User: The target is a DUF86 domain-containing protein from Hymenobacter.

Target sequence: MKEGRIDSRQRLLHMLEAIAEVQGFVAGVSRAEFDLDHRTLFACVRGVEILGEAARHVADEIKAQYPEINWRGIVDLRNFVVHQYFAIDNEALWLVIHDHLPVLKPQLERVLQALSV

Starting antibody Fv, with heavy and light chains each numbered sequentially: VH: EVQLQESGPSLVKPSQTLSLTCSVTGDFSIFSASSWIRKFPGNKLEYMGYILTKRFTNYHPSLKSRISITRDTSKNQYYLQLNSVTTEDTATYYCARKGFAYWGQGTSVTVSS VL: DIVLTQSPATLSVTPGDSVSLSCRASQSVGENLHWYQQKSHESPRLLIKYASILGSGIPSRFSGSGSGTDFTLSINSVETEDFGMYFCQQRYLGKWTFGGGTKLEIK

Folding the sequences together gives this model.
């Protein structure tokens, strides 16, 4: 429990860092530019993979305390936006980045603050 | 070719739940947003919500307390449930996919006693 | 909520005319503005996505422009099949809304 709390704090820091990087990659990028820029697409996919992997290692006890957070969706996010090693769904990735990550970020910040006390 | 088809009741009583099905054929994209839209009398369109996965949904704030969008990928179907309907929910209901590039033909639903 | 105001409400034209339809957003939506056509007894049809990207199978006489709050749908040389309703939609931050529409009708 105590060790799971410490590990989970680090996983939350990784999650928040991944969100910030992805948001930075698309800052000022139009949808037309996003669709044509393989560098940005690959960087965003990698960012969501890191986000999901970190979320997978957050302790179940902590996840249970925050049921409003979409833990299972986040953990599975890579499988959602990448089919095989190259099949990216640009629209889904764009929606996750612009509709879902901004909601998730303050939720994770609240969890991180609680774990720091 | 991608085809979407709405199905469900054309008449629902007030306070009941409206349940509609969107059946998808010819679309092998597994991660496109699956949306519901309705058109009121008077040609007003309202976005209702979408589902990407069973855990990634987005609902119009005015409907959030009574709407549920779900999917069954094995049947290539997704569903709308709208609880506690009133006569103001009378509309033509559409399903749409791939950033609204594909729409169903629409199904007319009347809410009355 | 983001309100989309379309003008004019009705536009009467002769086939062959070139026209522009306006959509104004109450706050910036960047380029997250999309255009649809709906003819009588038909489903909506995507014309333009993300302000300026032509939808699949849409004739090149249709074009879109604008960003932020002011957007325009242009039809170069209107054809008889173009008459009907035109709606704009914004999809910014999950607060998706439609405009009230512009009716394009034969003069």

The structures here are computed rather than measured, and every verdict on binding is a prediction drawn from a modeled interface.

The first candidate is heavy R55Y. How does it fare?

Expert: Heavy R55Y is a better predicted binder than the starting design and becomes the reference. The arginine, in CDR-H2, packs against target G73 but sits close to the like charge of target R72. Tyrosine keeps the backbone hydrogen bond to target N70 and the G73 contact, while adding a hydrogen bond to R72 and packing against R72 and D76. Trading a repulsion for a polar partner probably helps, enough to outweigh the loss of a backbone hydrogen bond between heavy S32 and target D89.

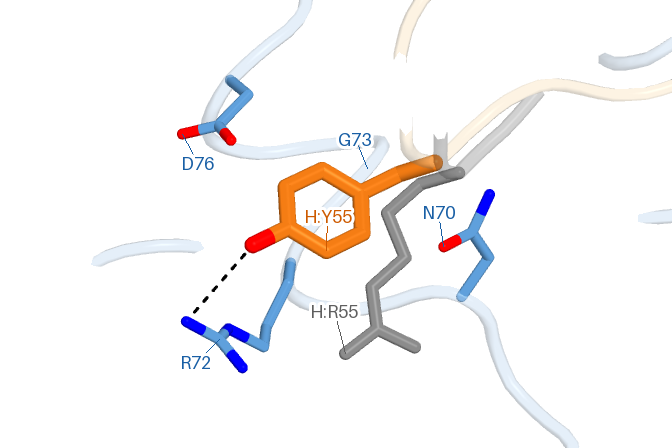
Heavy R55Y beside target N70, R72, G73 and D76, with the old side chain in gray, the new one in orange and target residues in blue. Here and below, any dashes link polar atoms that lie close in one sampled model; only those that persist from model to model count as bonds in the text.

User: What happens with heavy Y55F?

Expert: Heavy Y55F gives a poorer predicted binder, so the tyrosine stays. Phenylalanine still lies against target R72 and G73 and keeps the backbone bond to N70, but the hydrogen bond to R72 and the packing on D76 disappear. Heavy F31 gains a contact with target D89, which does not make up the difference. Since the two side chains differ only by a hydroxyl, that polar tip appears to matter.

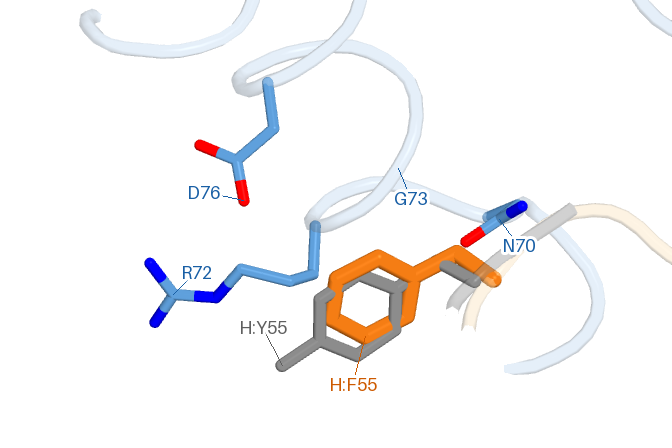
Heavy Y55F with target N70, R72, G73 and D76.

User: And heavy F31Y, in CDR-H1?

Expert: With heavy F31Y, predicted binding is about the same, and the reference stands. The phenylalanine nestles among target L77, F80, V81 and A92, a hydrophobic patch. Tyrosine retains only F80, and neighboring heavy I30 loses its own contact with that residue. The contacts do not explain why this costs so little, though keeping an aromatic ring may be enough.

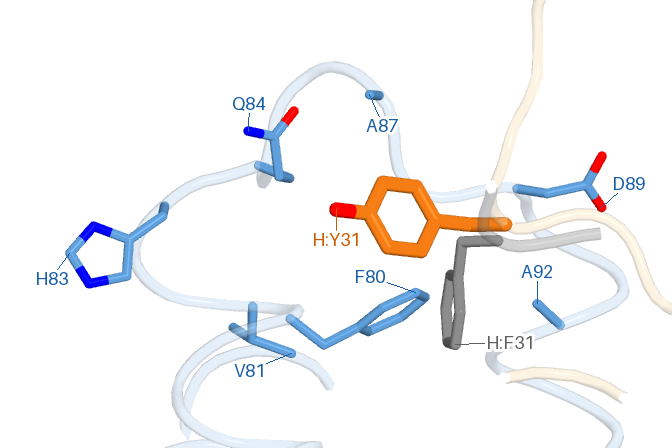
Heavy F31Y among target F80, V81, H83, Q84, A87, D89 and A92.

User: How does heavy Y55L compare?

Expert: Heavy Y55L is a poorer predicted binder and is set aside. Leucine preserves the backbone bond to target N70 and the packing on G73, but gives up both R72 and D76. A shorter, purely nonpolar side chain seems to offer little to these two charged residues.

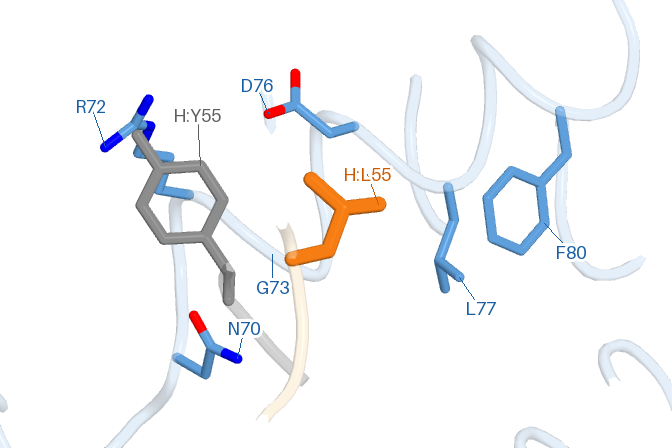
Heavy Y55L near target N70, R72, G73, D76, L77 and F80.

User: What about heavy I30F?

Expert: Heavy I30F makes neither a better nor a poorer predicted binder, so the isoleucine remains. This CDR-H1 position switches from packing on target F80 to packing on H83. Elsewhere, heavy S32 gains a hydrogen bond to target E91 and heavy F56 reaches target F80, while heavy Y55 loses target D76. The gains and losses may simply cancel.

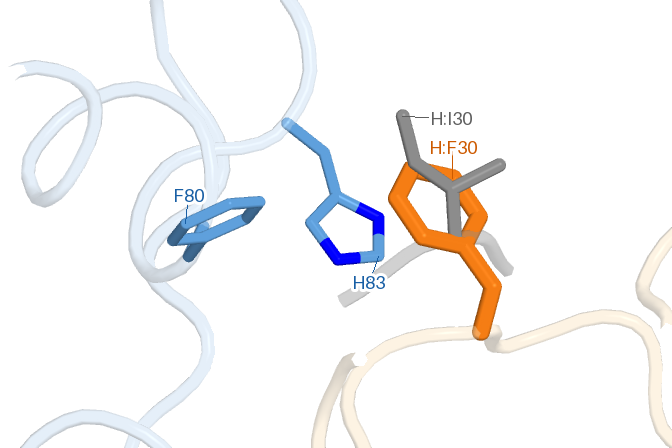
Heavy I30F alongside target F80 and H83.

User: What does heavy L52E do?

Expert: Heavy L52E yields a far poorer predicted binder and is dropped. The leucine, in CDR-H2, rests on target A92. Glutamate instead touches target F80 and H100 and hydrogen bonds to H100. The light chain picks up contacts with target W94, D99 and P102, but heavy Y50 loses its hydrogen bond to target D99, and heavy I30 and Y55 lose packing. Placing a charge against a largely nonpolar surface probably costs more than the new bonds return.

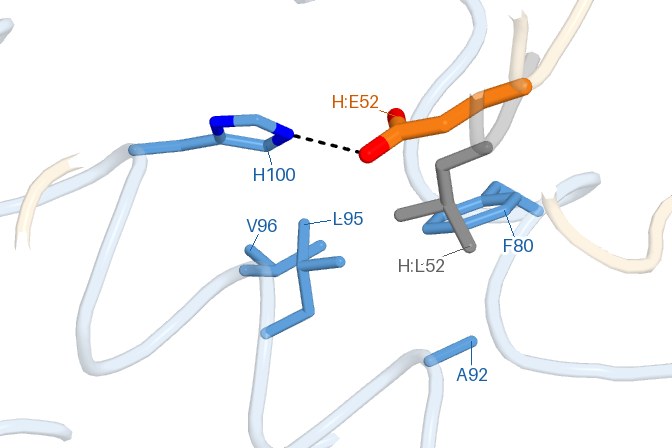
Heavy L52E with target F80, A92, L95, V96 and H100.

User: And heavy G99R, in CDR-H3?

Expert: A far poorer predicted binder results from heavy G99R, so the glycine is kept. Its backbone hydrogen bonds to target E91. With arginine, the complex has no reliably modeled arrangement, so no new contacts can be described. The loop may lack room for a long side chain, or may need the backbone freedom of glycine.

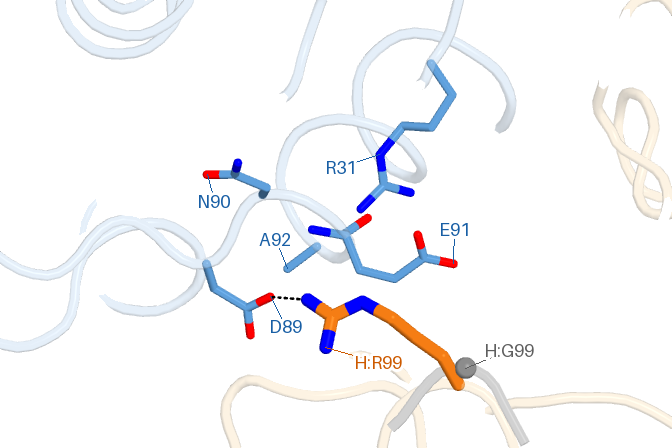
Heavy G99R near target R31, D89, N90, E91 and A92.

User: How does heavy T57Y turn out?

Expert: Heavy T57Y is a poorer predicted binder, leaving the reference as it is. At this CDR-H2 position, threonine and tyrosine alike only graze target H100. The larger ring adds no real contact, and the contacts do not account for the decline.

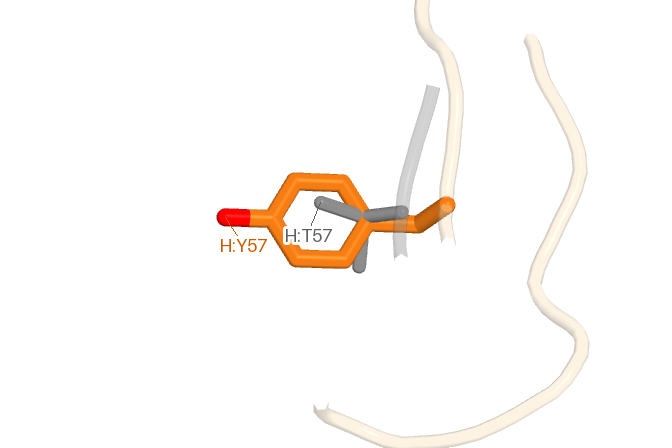
Heavy T57Y, with no target residue close enough to be drawn.

User: What is the outcome of heavy K54P?

Expert: Heavy K54P produces a better predicted binder, and the reference now carries heavy K54P + R55Y. The lysine only brushes target D76, whereas proline packs against target F80. Its compact nonpolar ring suits an aromatic partner and may also steady the CDR-H2 turn. The improvement comes even though heavy Y50 loses its hydrogen bond to target D99 and heavy Y55 slips off target G73.

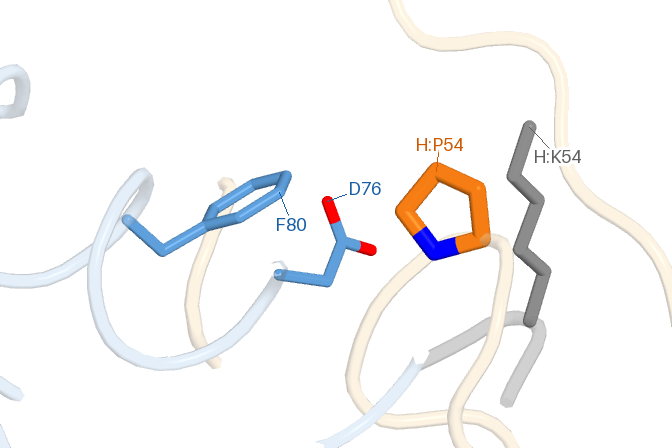
Heavy K54P beside target D76 and F80.

User: What about heavy F31M?

Expert: Heavy F31M makes a far poorer predicted binder and is not kept. In the reference, the phenylalanine contacts target L77, F80, V81, I88 and A92, while methionine reaches only N79 and F80. Heavy I30 also loses target F80 and Q84, and heavy T53 loses its hydrogen bond to target D76. Given that tyrosine is tolerated here, the patch seems to favor a broad, rigid ring over a flexible chain.

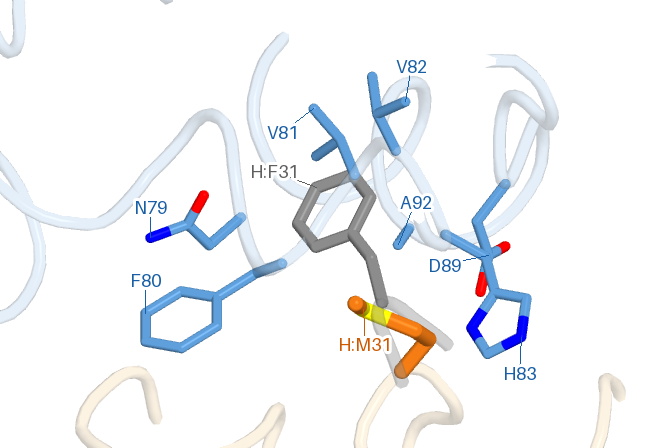
Heavy F31M among target N79, F80, V81, V82, H83, D89 and A92.

User: And its neighbor, heavy S32D?

Expert: With heavy S32D the design is a far poorer predicted binder, so the serine stays. Serine hydrogen bonds to target D89, but aspartate hardly meets it, probably because the two carboxylates repel. The rest of CDR-H1 loosens too: heavy I30 loses target F80 and Q84, and heavy F31 loses target L77. Contacts gained by heavy Y50 and Y55 do not compensate.

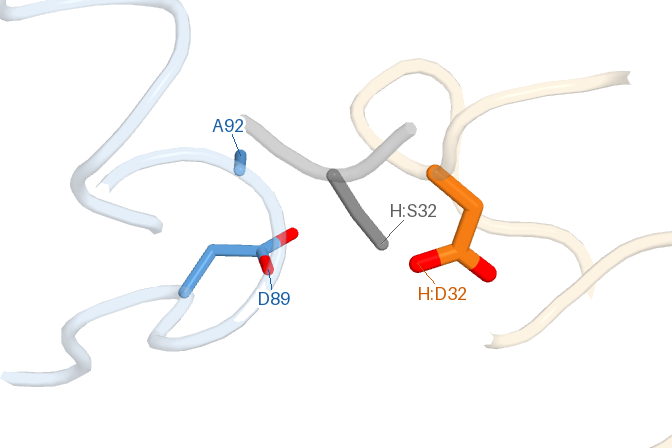
Heavy S32D with target D89 and A92.

User: How does heavy T53I fare?

Expert: Heavy T53I is a far poorer predicted binder and is discarded. The threonine, in CDR-H2, both packs on target F80 and hydrogen bonds to D76. Isoleucine keeps the packing but has no hydroxyl for the bond. Heavy I30 again loses target F80 and Q84, and heavy F31 trades target L77 for H83, so the extra bulk may disturb CDR-H1 as well.

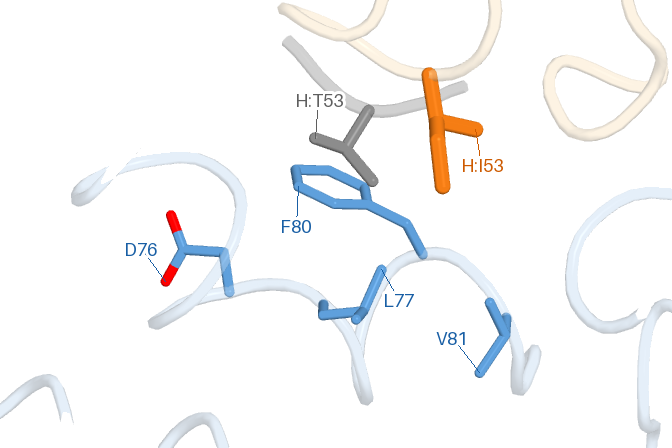
Heavy T53I near target D76, L77, F80 and V81.

User: What happens with light R91M?

Expert: Light R91M leaves a far poorer predicted binder, and the arginine is retained. From CDR-L3 it forms a salt bridge with target E91, whereas neutral methionine makes no lasting contact. The salt bridge from heavy K98 to target D89 also goes, as does the hydrogen bond from heavy T53 to target D76. Other CDR-H2 contacts appear, but charge pairing with this acidic stretch seems hard to replace.

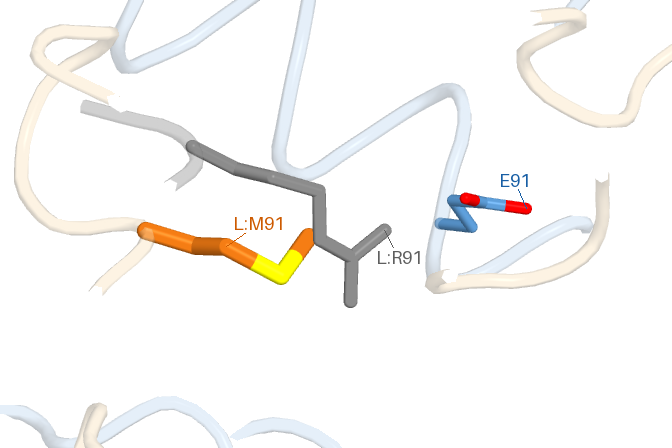
Light R91M beside target E91.

User: And heavy F56L?

Expert: Heavy F56L is a better predicted binder and joins the reference. Leucine keeps this CDR-H2 position packed against target L77 and H100, giving up only G73. Heavy F31 now reaches target V96, and heavy Y50 regains its hydrogen bond to target D99, although heavy T53 loses its bond to target D76. The smaller hydrophobic side chain may let the surrounding residues settle more comfortably.

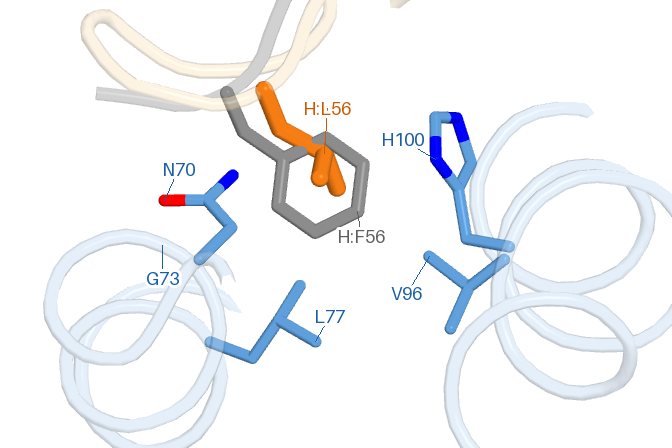
Heavy F56L with target N70, G73, L77, V96 and H100.

User: What does heavy F28Y do?

Expert: Heavy F28Y is an equally good predicted binder, near enough, and the reference is unchanged. Neither ring at this CDR-H1 position holds a consistent contact with the target, so the added hydroxyl probably has nothing there to engage.

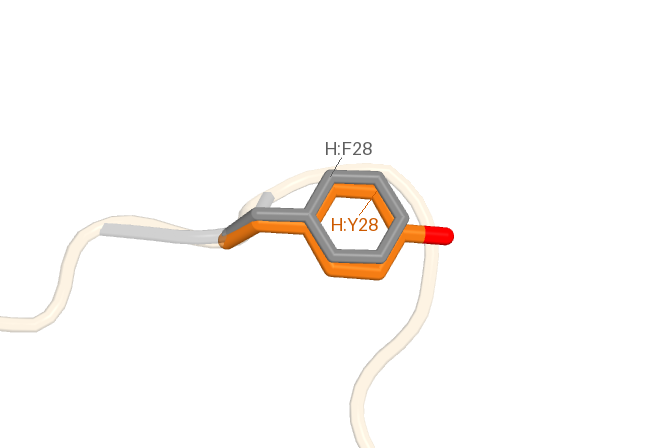
Heavy F28Y, with no target residue near enough to show.

User: How about heavy I30L?

Expert: Predicted binding stays about level with heavy I30L, which is not carried forward. Isoleucine packs on target F80 and H83, and leucine on F80 alone. Together with the phenylalanine result, this suggests that the position accepts hydrophobic side chains of several shapes.

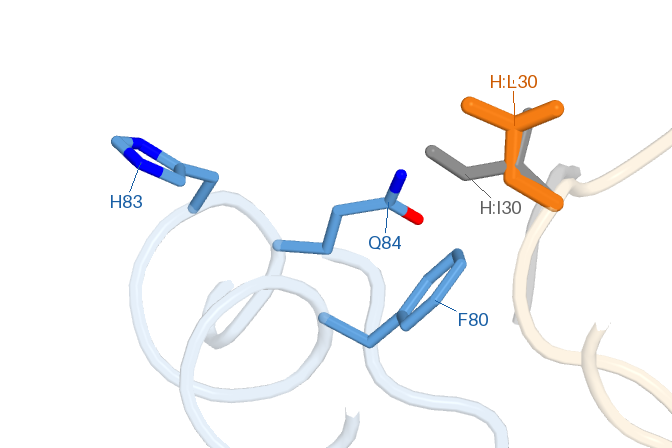
Heavy I30L alongside target F80, H83 and Q84.

User: And heavy Y55R?

Expert: Heavy Y55R is a comparable predicted binder, so the reference keeps its tyrosine. Arginine preserves the backbone bond to target N70 and the packing on R72, but replaces the hydrogen bond to R72 with a meeting of like charges. Heavy F31 and L56 both lose target L77. This time, however, the arginine forms a salt bridge with target D76, which the starting design lacks. That may offset the losses, suggesting that the choice here depends on the neighboring residues.

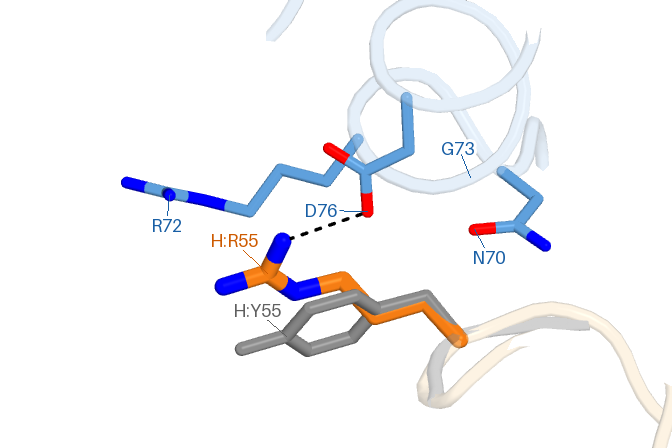
Heavy Y55R with target N70, R72, G73 and D76.

User: Which design is best overall, and what does this target want?

Expert: The best carries heavy K54P + R55Y + F56L, three adjacent edits in CDR-H2. It is a far better predicted binder than the start, and its interface is modeled with confidence.

Final sequences: VH: EVQLQESGPSLVKPSQTLSLTCSVTGDFSIFSASSWIRKFPGNKLEYMGYILTPYLTNYHPSLKSRISITRDTSKNQYYLQLNSVTTEDTATYYCARKGFAYWGQGTSVTVSS VL: DIVLTQSPATLSVTPGDSVSLSCRASQSVGENLHWYQQKSHESPRLLIKYASILGSGIPSRFSGSGSGTDFTLSINSVETEDFGMYFCQQRYLGKWTFGGGTKLEIK

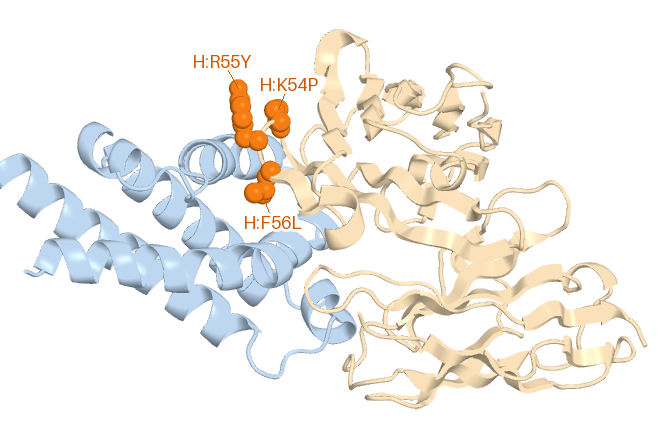
The whole final complex, with the target in pale blue, the binder in pale orange and side chains that differ from the start as orange spheres.

The predictions favor close nonpolar packing around target L77, F80, V81, A92 and V96. That means an aromatic ring at heavy 31, leucine at heavy 52 and 56, and proline at heavy 54, with more freedom among hydrophobic residues at heavy 30. Heavy 53 does better as threonine than as bulkier isoleucine, even though its bond to target D76 is absent from the final model.

Around that patch, they favor matched polar partners. Heavy 55 needs a long side chain with a polar tip, either tyrosine for target R72 or arginine when it can pair with D76. Target D89 and E91 are served by heavy S32 and light R91, with glycine preferred at heavy 99. Heavy K98, heavy Y50 and light Y50 add further polar contacts, though no edit tests them.

The predictions disfavor acidic residues at heavy 32 and 52, methionine at heavy 31 or light 91, a purely nonpolar side chain at heavy 55, and the larger tyrosine at heavy 57 or arginine at heavy 99.